# Reading an antibody interface with rhodanese, one replacement at a time

The target, a rhodanese from Alphaproteobacteria or one domain of it: MTKTIKEMLEEANTVVPVISPQDAFDLQKQGALIIDTREIEEVKKSGKVKGAYHIPRGLIEFQNKITNPNGIEDFSPENTIILYCAAGGRAALAGKALNDLGFNSVFNLGGFNDWTSANLPIEKED

The starting binder, an antibody Fv: VH: QVQLVQSGAEVKKPGSSVKVSCKASGYTLTAYHMHWVRQAPGQGLEWIGVIDPRYGSTAYNQKFKGRATITADKSTSTAYMELSSLRSEDTAVYYCARPVIVPRHAVLVINVWGQGTLVTVSS VL: QIQLTQSPSSLSASVGDRVTITCSASSSVKNLYWYQQKPGKAPKAWIYKASYLLSGVPSRFSGSGSGTDYTLTISSLQPEDFATYYCQQQTNGIYTFGGGTKVEIK

Predicted structure:
């Protein structure tokens, strides 16, 4: 049986817990990694969460330390990984993929606008 | 402060439906999943299901699948649980609940509860 | 769905007694929790990840176990500990509670 995108998101959302932007910020201060899963042009237009890594959804499975020994150092299974995108959907799918790879602590914080609406810090490249 | 305030007690006849509301305040409804748990008089806790209010995604205890419907309205910051085809054994206190983060271990634990809604099903 | 079986279903004990409650899962679980509930009140989270105490939980409480077999122990029962205790787990977004253990005054 094929799955619709709605069914895929429902499945991902049942296994990847959500977290508020403020709680995500507090966890980041304790060493959690926040990942912006949007496309580069989205990040260029809006900026990103301050201190976040930018890893497009399509590269999540390939740049982590489980899959790639030369992957991003903090993107390891013993760390807490917090994902966001524009609206939370790409983050949910990415989070499920990380859960399937053996990451133990993965959260979805939703969309970039949830973070900015909470008045939390961003950074922007010029 | 975070609060969950539920609708008042209801008395229902067998075969009818009930819809319990849970209004969230002190946080953005979409920031956390919302759970529903019931407890029959003198009995244990029974998880009914959960909703992600952002997308409307739900999961249910198999026992209630087909009878329970959990929904959320972002505009009113309110979650709902509807139980259909009521029987006397559905008499219980129904709770909404949401998780809190325990930062030390980055773990979510259900620990914010509504006051409970008594639903009585009698002929 | 994973089933949690608690034992005993009830017990009577005196202040100062050591009390042990067991929770057995039908298959291996990773995220085992304990809740305390007093009559007429909503449950309170008590222990998370099998063995870590929530803030404000007295040190006389401890939890242990892994896989399918878990215990909650009260080293020296106090008057405020008379309550019903539930284990709870989550696997793949599905939550289950044990049937509860009522701890009563002897």
């Amino acid at each position: 049986m094929t799955k619709t995108i709605k069914e895929m998101l429902e499945e991902a959302n049942t296994v990847v817990p959500v977290i508020s932007p403020q709680d995500a910020f507090d966890l980041q201060k304790q060493g959690a990694l926040i990942i912006d899963t949007r496309e580069i042009e989205e990040v260029k237009k809006s900026g990103k969460v301050k201190g976040a890594y930018h890893i497009p959804r399509g590269l999540i499975e390939f740049q982590n330390k489980i899959t790639n020994p030369n992957g991003i150092e903090d993107f390891s299974p013993e760390n807490t990984i917090i994902l966001y995108c524009a609206a939370g959907g790409r983050a949910a799918l990415a989070g499920k993929a990380l859960n399937d790879l053996g990451f133990n602590s993965v959260f979805n914080l939703g969309g970039f606008n949830d973070w900015t609406s909470a008045n939390l810090p961003i950074e922007k490249e010029d | 402060q975070v609060q969950l305030v539920q609708s008042g007690a209801e008395v229902k006849k067998p075969g009818s439906s009930v819809k319990v509301s849970c209004k969230a305040s002190g946080y953005t409804l979409t920031a956390y999943h919302m759970h529903w748990v019931r407890q029959a008089p003198g009995q244990g806790l029974e998880w009914i299901g959960v909703i992600d209010p952002r997308y409307g995604s739900t999961a249910y205890n198999q026992k209630f699948k087909g009878r329970a419907t959990i929904t959320a309205d972002k505009s009113t910051s309110t979650a709902y649980m509807e139980l259909s085809s009521l029987r006397s054994e559905d008499t219980a206190v129904y709770y909404c609940a949401r998780p809190v983060i325990v930062p030390r271990h980055a773990v979510l634990v259900i620990n914010v509860w509504g006051q409970g809604t008594l639903v009585t099903v009698s002929s | 769905q994973i089933q949690l079986t608690q034992s005993p279903s009830s017990l009577s004990a005196s202040v100062g007694d050591r009390v042990t409650i067991t929770c057995s899962a039908s298959s291996s679980v990773k995220n085992l929790y304990w809740y305390q509930q007093k009559p007429g009140k909503a449950p309170k989270a008590w222990i998370y990840k099998a063995s870590y105490l929530l803030s404000g939980v007295p040190s006389r409480f401890s939890g242990s176990g892994s896989g399918t077999d878990y215990t909650l122990t009260i080293s020296s029962l106090q008057p405020e500990d008379f309550a019903t205790y539930y284990c709870q787990q989550q696997t793949n977004g599905i939550y289950t509670f044990g049937g509860g253990t009522k701890v009563e005054i002897k």

The starting antibody's heavy-chain loops spread across the site. CDR-H1 lies along target V18, I19, S20 and D23. CDR-H2 reaches target E10, N13, A87 to G89 and D114, while CDR-H3 covers a largely nonpolar patch around target P17, L27 and F107. Residues are numbered sequentially along each chain, without an antibody numbering scheme.

All structures and binding effects here are computed rather than measured. Each mutant is made from, and compared with, the best design so far, called the working design.

## 1. Heavy-chain T58Q

What consequence does T58Q have for binding? Predicted binding becomes much weaker, and the starting antibody remains the working design. Neither threonine nor glutamine keeps up a contact with the target from this CDR-H2 position, so the contacts do not explain the loss. The branched threonine may help shape the loop.

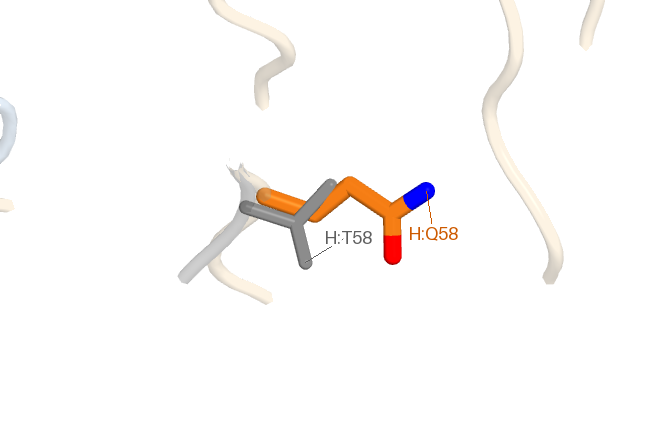
Heavy-chain T58Q, with the old side chain gray and the new one orange; target residues, blue in close-ups, are too distant to appear. Dashes in these pictures mark polar contacts in a single prediction; the text follows the consensus of the predictions, so the two can differ.

## 2. Heavy-chain Y55F

In which direction does Y55F push binding? Sharply upward, by prediction, and this mutant becomes the working design. The CDR-H2 tyrosine rests against target G88 and hydrogen-bonds to the backbone of target A87, G88 and G89. Phenylalanine gives up those bonds and lies against G88 and G89.

Glycines leave their backbone exposed, offering a surface for a flat ring. The hydroxyl's bonds may not repay the cost of taking it out of water.

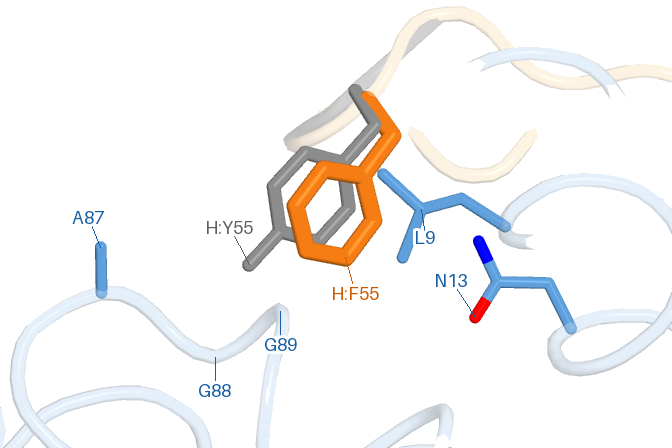
Heavy-chain Y55F beside target L9, N13, A87, G88 and G89.

## 3. Light-chain G93Q

Does G93Q reduce affinity for the target? Yes, modelled affinity falls steeply. The CDR-L3 glycine makes a hydrogen bond from its backbone to that of target T14. Glutamine leans on target N13 and T14, but the bond is gone. Glycine's small size and flexibility probably allow a close approach that the added side-chain contact cannot make up for.

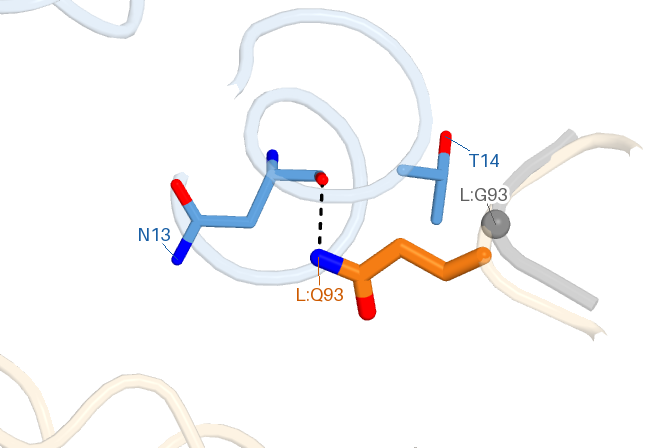
Light-chain G93Q beside target N13 and T14.

## 4. Heavy-chain D52K

Is the D52K mutant a weaker or stronger partner for the target? Much weaker, the prediction suggests. The CDR-H2 aspartate touches target N13 and hydrogen-bonds to it, whereas the lysine mutant cannot be placed reliably. Lysine reverses the charge and is considerably longer, and either change could upset a close polar contact.

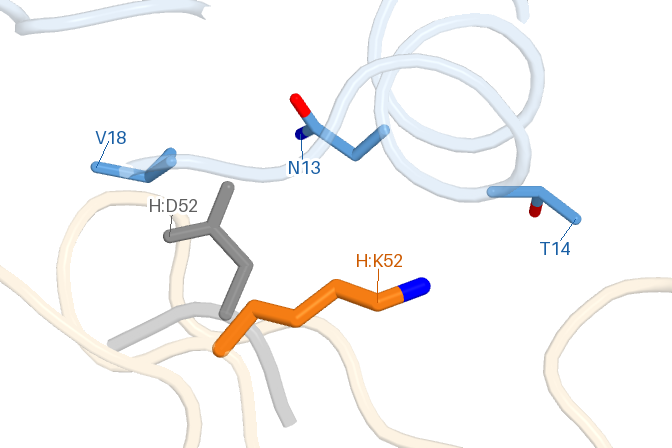
Heavy-chain D52K with target N13, T14 and V18.

## 5. Heavy-chain Y32K

Is Y32K expected to enhance or reduce affinity? It is expected to reduce it greatly. In the working design, this CDR-H1 tyrosine sits against target I19 and S20 and hydrogen-bonds to target D23 and to both the side chain and backbone of S20. With lysine, no dependable bound arrangement emerges. Its charge could in principle pair with D23, but a flexible chain seems a poor substitute for a rigid ring with a polar tip.

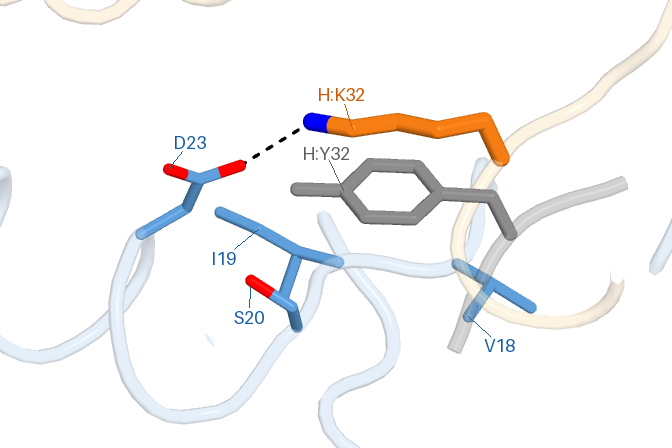
Heavy-chain Y32K near target V18, I19, S20 and D23.

## 6. Heavy-chain R54Y

After R54Y, does the antibody attach better than before? No, it is predicted to attach less well. The CDR-H2 arginine forms a salt bridge with target D114 and a hydrogen bond to the backbone of target A87. Tyrosine keeps a bond to A87, hydrogen-bonds to target D114 and the G111 backbone, and touches G110 and D114.

Elsewhere, heavy-chain I101 takes over contact with target I19 from heavy-chain L108, and heavy-chain H33 parts from target V18. The new contacts apparently do not offset these shifts and the lost charge pairing.

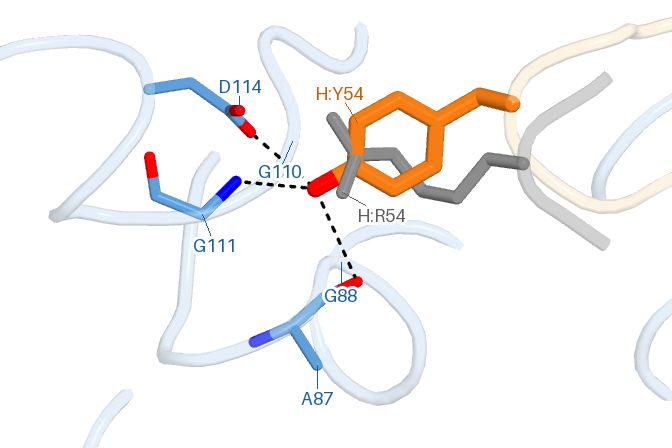
Heavy-chain R54Y among target A87, G88, G110, G111 and D114.

## 7. Heavy-chain L108F

What does L108F do to binding? Computed binding becomes far weaker. The CDR-H3 leucine nestles among target P17, I19 and F107, and with phenylalanine the binding geometry is uncertain. Both side chains are hydrophobic, so shape is the likely difficulty: a broad, rigid ring may not fit where leucine does.

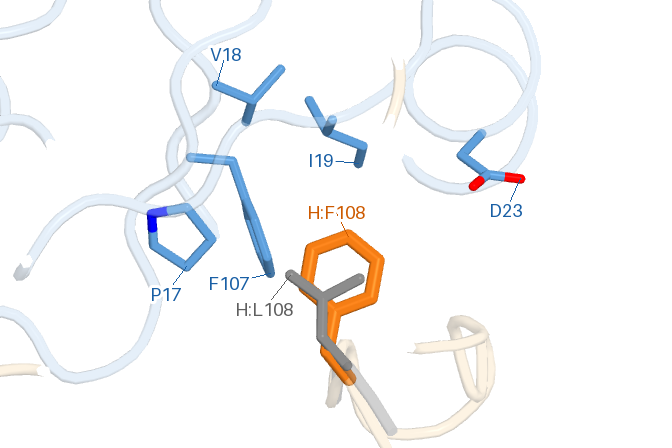
Heavy-chain L108F with target P17, V18, I19, D23 and F107.

## 8. Heavy-chain S57D

Which way does S57D move binding? Far downward, in the prediction. The CDR-H2 serine lies against target E10 and hydrogen-bonds to target N13, both in a helix. The aspartate mutant has no trustworthy placement from which to read contacts. A negative charge beside E10 may contribute, although this replacement also changes size and hydrogen bonding.

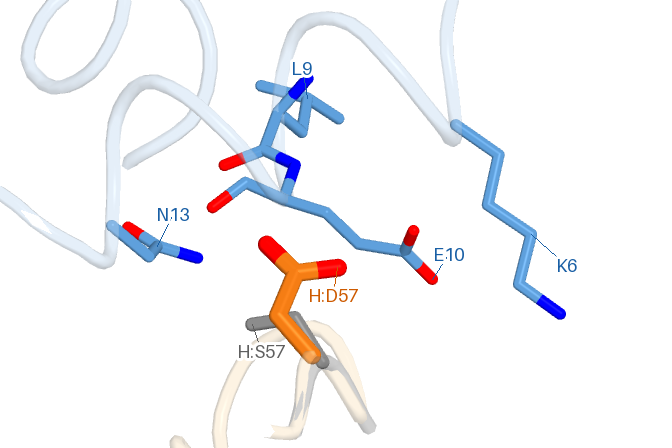
Heavy-chain S57D, overlaid on the working design's pose, with target K6, L9, E10 and N13.

## 9. Heavy-chain Y32L

Does Y32L lower the antibody's affinity? Yes, predicted affinity drops a long way. Leucine offers nonpolar surface, as tyrosine does to target I19 and S20, but its side chain cannot hydrogen-bond to target S20 or D23. How this mutant would sit on the target is unresolved. Hydrophobic bulk alone appears insufficient at this CDR-H1 position.

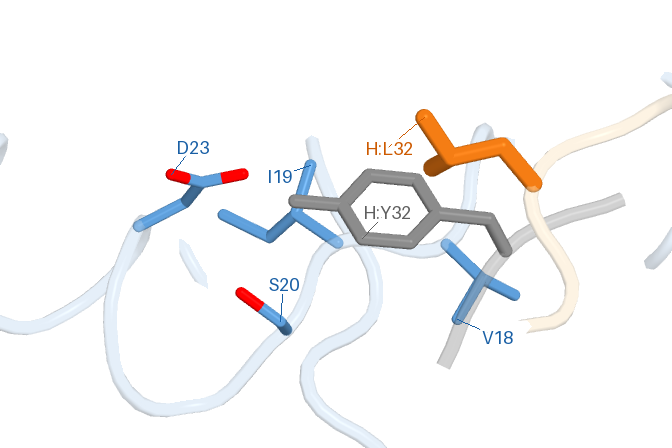
Heavy-chain Y32L beside target V18, I19, S20 and D23.

## 10. Heavy-chain F55I

Does F55I make a weaker or stronger partner? A far weaker one, as modelled, so phenylalanine stays. Its ring covers target G88 and G89, while isoleucine only grazes target N13. Nearby, heavy-chain D52 loses its close fit against N13. A shorter, branched side chain probably cannot reach across the glycine surface as an aromatic ring does.

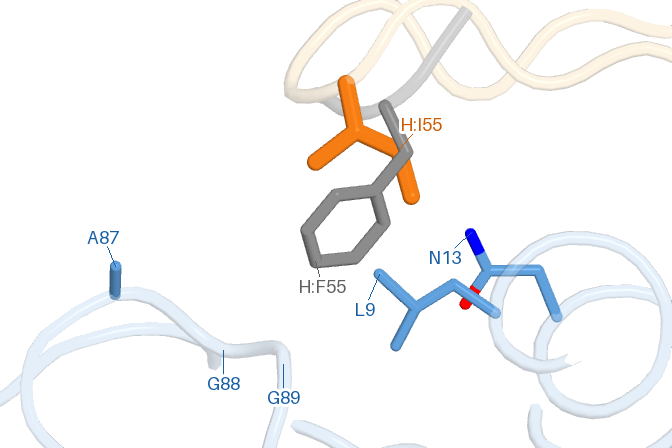
Heavy-chain F55I with target L9, N13, A87, G88 and G89.

## 11. Heavy-chain S57K

Should S57K be expected to raise or lower affinity? The expectation is a large reduction. Serine's contacts with target E10 and N13 give way to a complex that cannot be modelled with confidence. Lysine might have paired with E10, but both charges fare badly here, which suggests that serine's fit matters more than electrostatics.

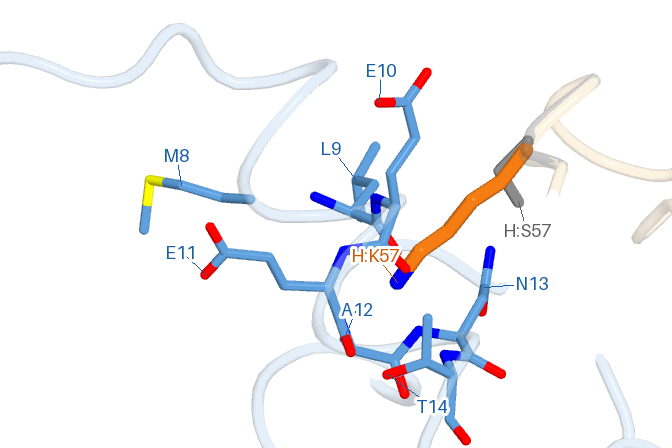
Heavy-chain S57K, overlaid on the working design's pose, with target M8 through T14.

## 12. Heavy-chain S57N

Does the antibody hold the target better after S57N? No, its predicted hold is much poorer. Like serine, asparagine touches target E10 and hydrogen-bonds to target N13, so its own contacts do not explain the drop. However, heavy-chain D52 no longer rests against N13, hinting that the amide disturbs the way CDR-H2 gathers around that residue.

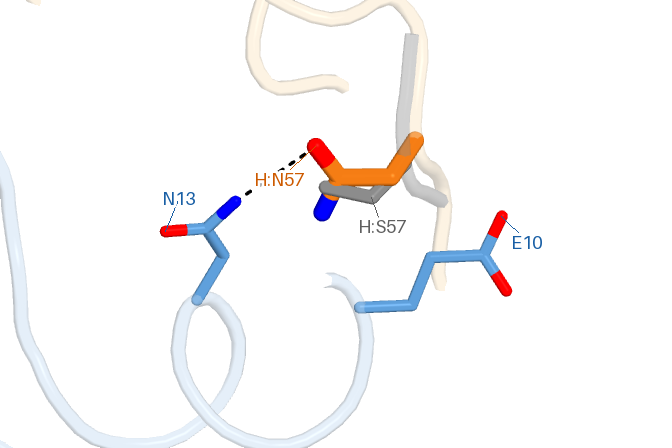
Heavy-chain S57N next to target E10 and N13.

## 13. Heavy-chain A31I

What effect does A31I have on binding? Binding is predicted to become much weaker. The CDR-H1 alanine sets its methyl group against target S20, and the isoleucine mutant finds no convincing position on the target. The loop may run too close to the surface to accept a bulky, branched side chain.

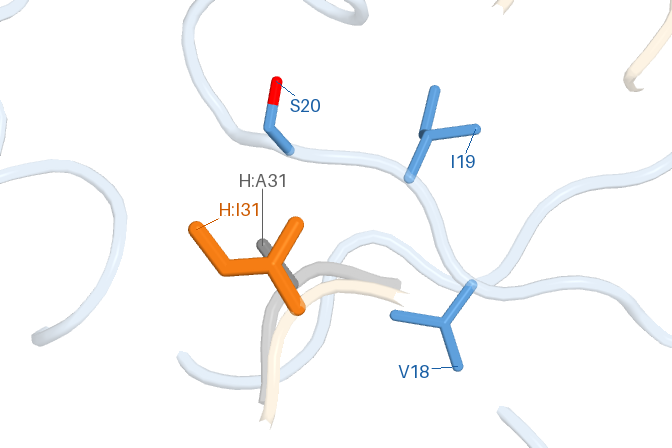
Heavy-chain A31I beside target V18, I19 and S20.

## 14. Heavy-chain S57H

In which direction does S57H shift binding? Downward, as computed. Histidine keeps serine's contact with target E10 but lacks the hydrogen bond to target N13, and heavy-chain H33 loses touch with target V18. These losses may contribute. Yet the smaller asparagine keeps the bond and suffers more, so neither size nor that bond alone accounts for the preference for serine.

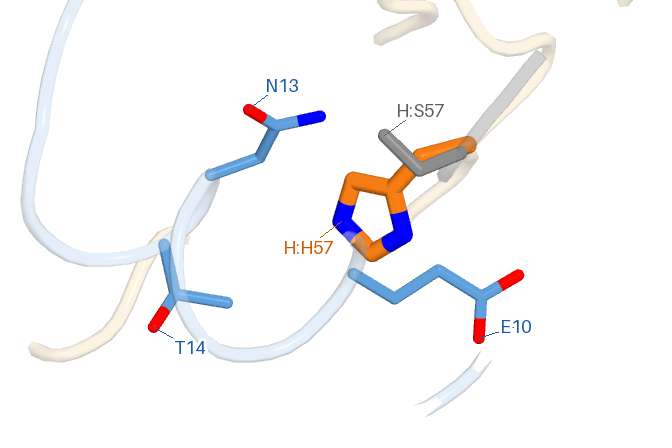
Heavy-chain S57H with target E10, N13 and T14.

## 15. Heavy-chain Y32H

Does Y32H cost the antibody affinity? Yes, modelled affinity decreases. Histidine sustains none of tyrosine's contacts with target I19, S20 and D23. Heavy-chain L108 also loses target I19, although light-chain N92 gains a hydrogen bond to target N99. The setback is milder than with lysine or leucine, perhaps because a polar ring partly resembles tyrosine while falling short of its reach.

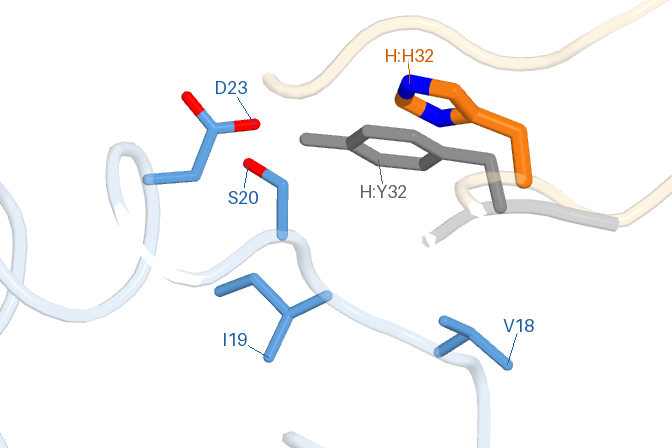
Heavy-chain Y32H near target V18, I19, S20 and D23.

## 16. Heavy-chain H33Y

Is the H33Y mutant a stronger or weaker partner? Far weaker, it appears from the computation. The CDR-H1 histidine rests on target V18, and with tyrosine the bound arrangement is in doubt. The longer side chain may crowd this part of the interface, even though tyrosine suits the neighbouring position.

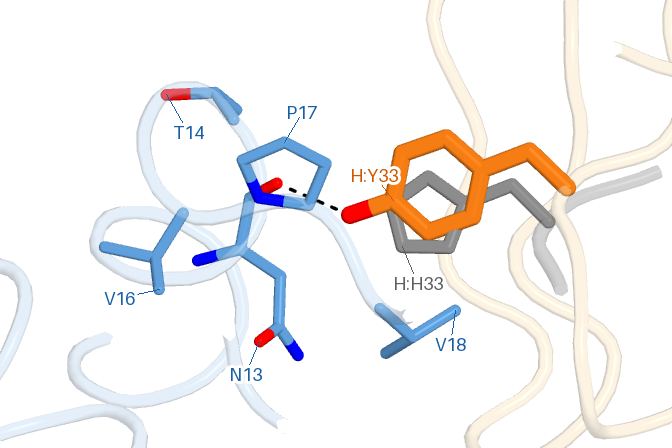
Heavy-chain H33Y with target N13, T14, V16, P17 and V18.

## 17. Heavy-chain D52N

Is D52N expected to enhance or reduce affinity? It is expected to enhance it, and this mutant becomes the working design. Aspartate touches target N13 and hydrogen-bonds to it. Asparagine stays against N13 but bonds to its backbone. Backbone hydrogen bonds also appear from heavy-chain T58 to target E10, heavy-chain P103 to target Q30, and heavy-chain A106 to target S105.

Unlike lysine, asparagine preserves aspartate's size, while removing the charge and adding a hydrogen-bond donor. That may let both CDR-H2 and CDR-H3 settle more closely.

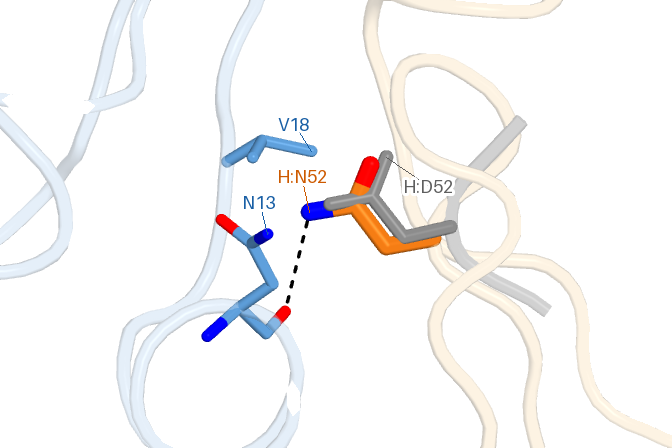
Heavy-chain D52N beside target N13 and V18.

## What does this target want from a binder?

The best design overall carries heavy-chain Y55F+D52N and is predicted to bind far better than the start, with a confidently modelled interface.

Its sequence: VH: QVQLVQSGAEVKKPGSSVKVSCKASGYTLTAYHMHWVRQAPGQGLEWIGVINPRFGSTAYNQKFKGRATITADKSTSTAYMELSSLRSEDTAVYYCARPVIVPRHAVLVINVWGQGTLVTVSS VL: QIQLTQSPSSLSASVGDRVTITCSASSSVKNLYWYQQKPGKAPKAWIYKASYLLSGVPSRFSGSGSGTDYTLTISSLQPEDFATYYCQQQTNGIYTFGGGTKVEIK

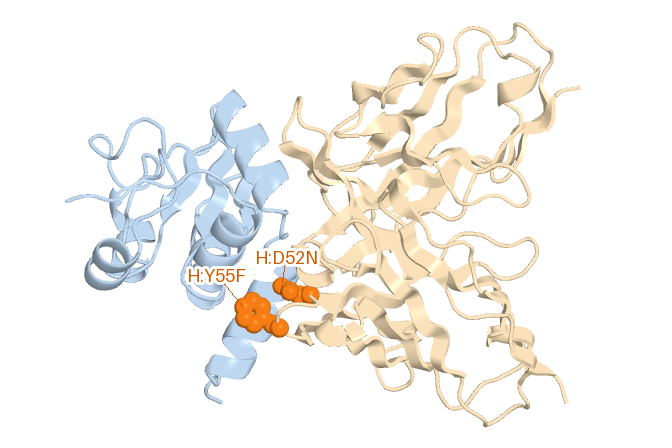
The whole final complex, target pale blue and binder pale orange, with the side chains of heavy-chain Y55F+D52N as orange spheres.

In CDR-H2, the predictions favor an aromatic ring without a hydroxyl at heavy-chain 55, against target G88 and N13. They favor a short neutral amide at heavy-chain 52 and serine at heavy-chain 57 around target N13, and arginine at heavy-chain 54 to pair with target D114.

In CDR-H1, they favor small heavy-chain A31 against target S20, the ring and hydroxyl of heavy-chain Y32 across target I19, S20 and D23, and compact heavy-chain H33 by target V18. In CDR-H3, aliphatic heavy-chain I101, A106 and L108 cover the patch formed by target P17, I19, L27 and F107, though only L108 is tested by replacement. Light-chain G93 and heavy-chain T58 are both preferred to glutamine.

The predictions argue against extra bulk at heavy-chain 31, 33 and 108, against lysine at heavy-chain 32 or 52, against either charge at heavy-chain 57, and against giving up the ring at heavy-chain 32 or 55. Both predicted gains come from keeping a side chain's shape while adjusting its polar atoms.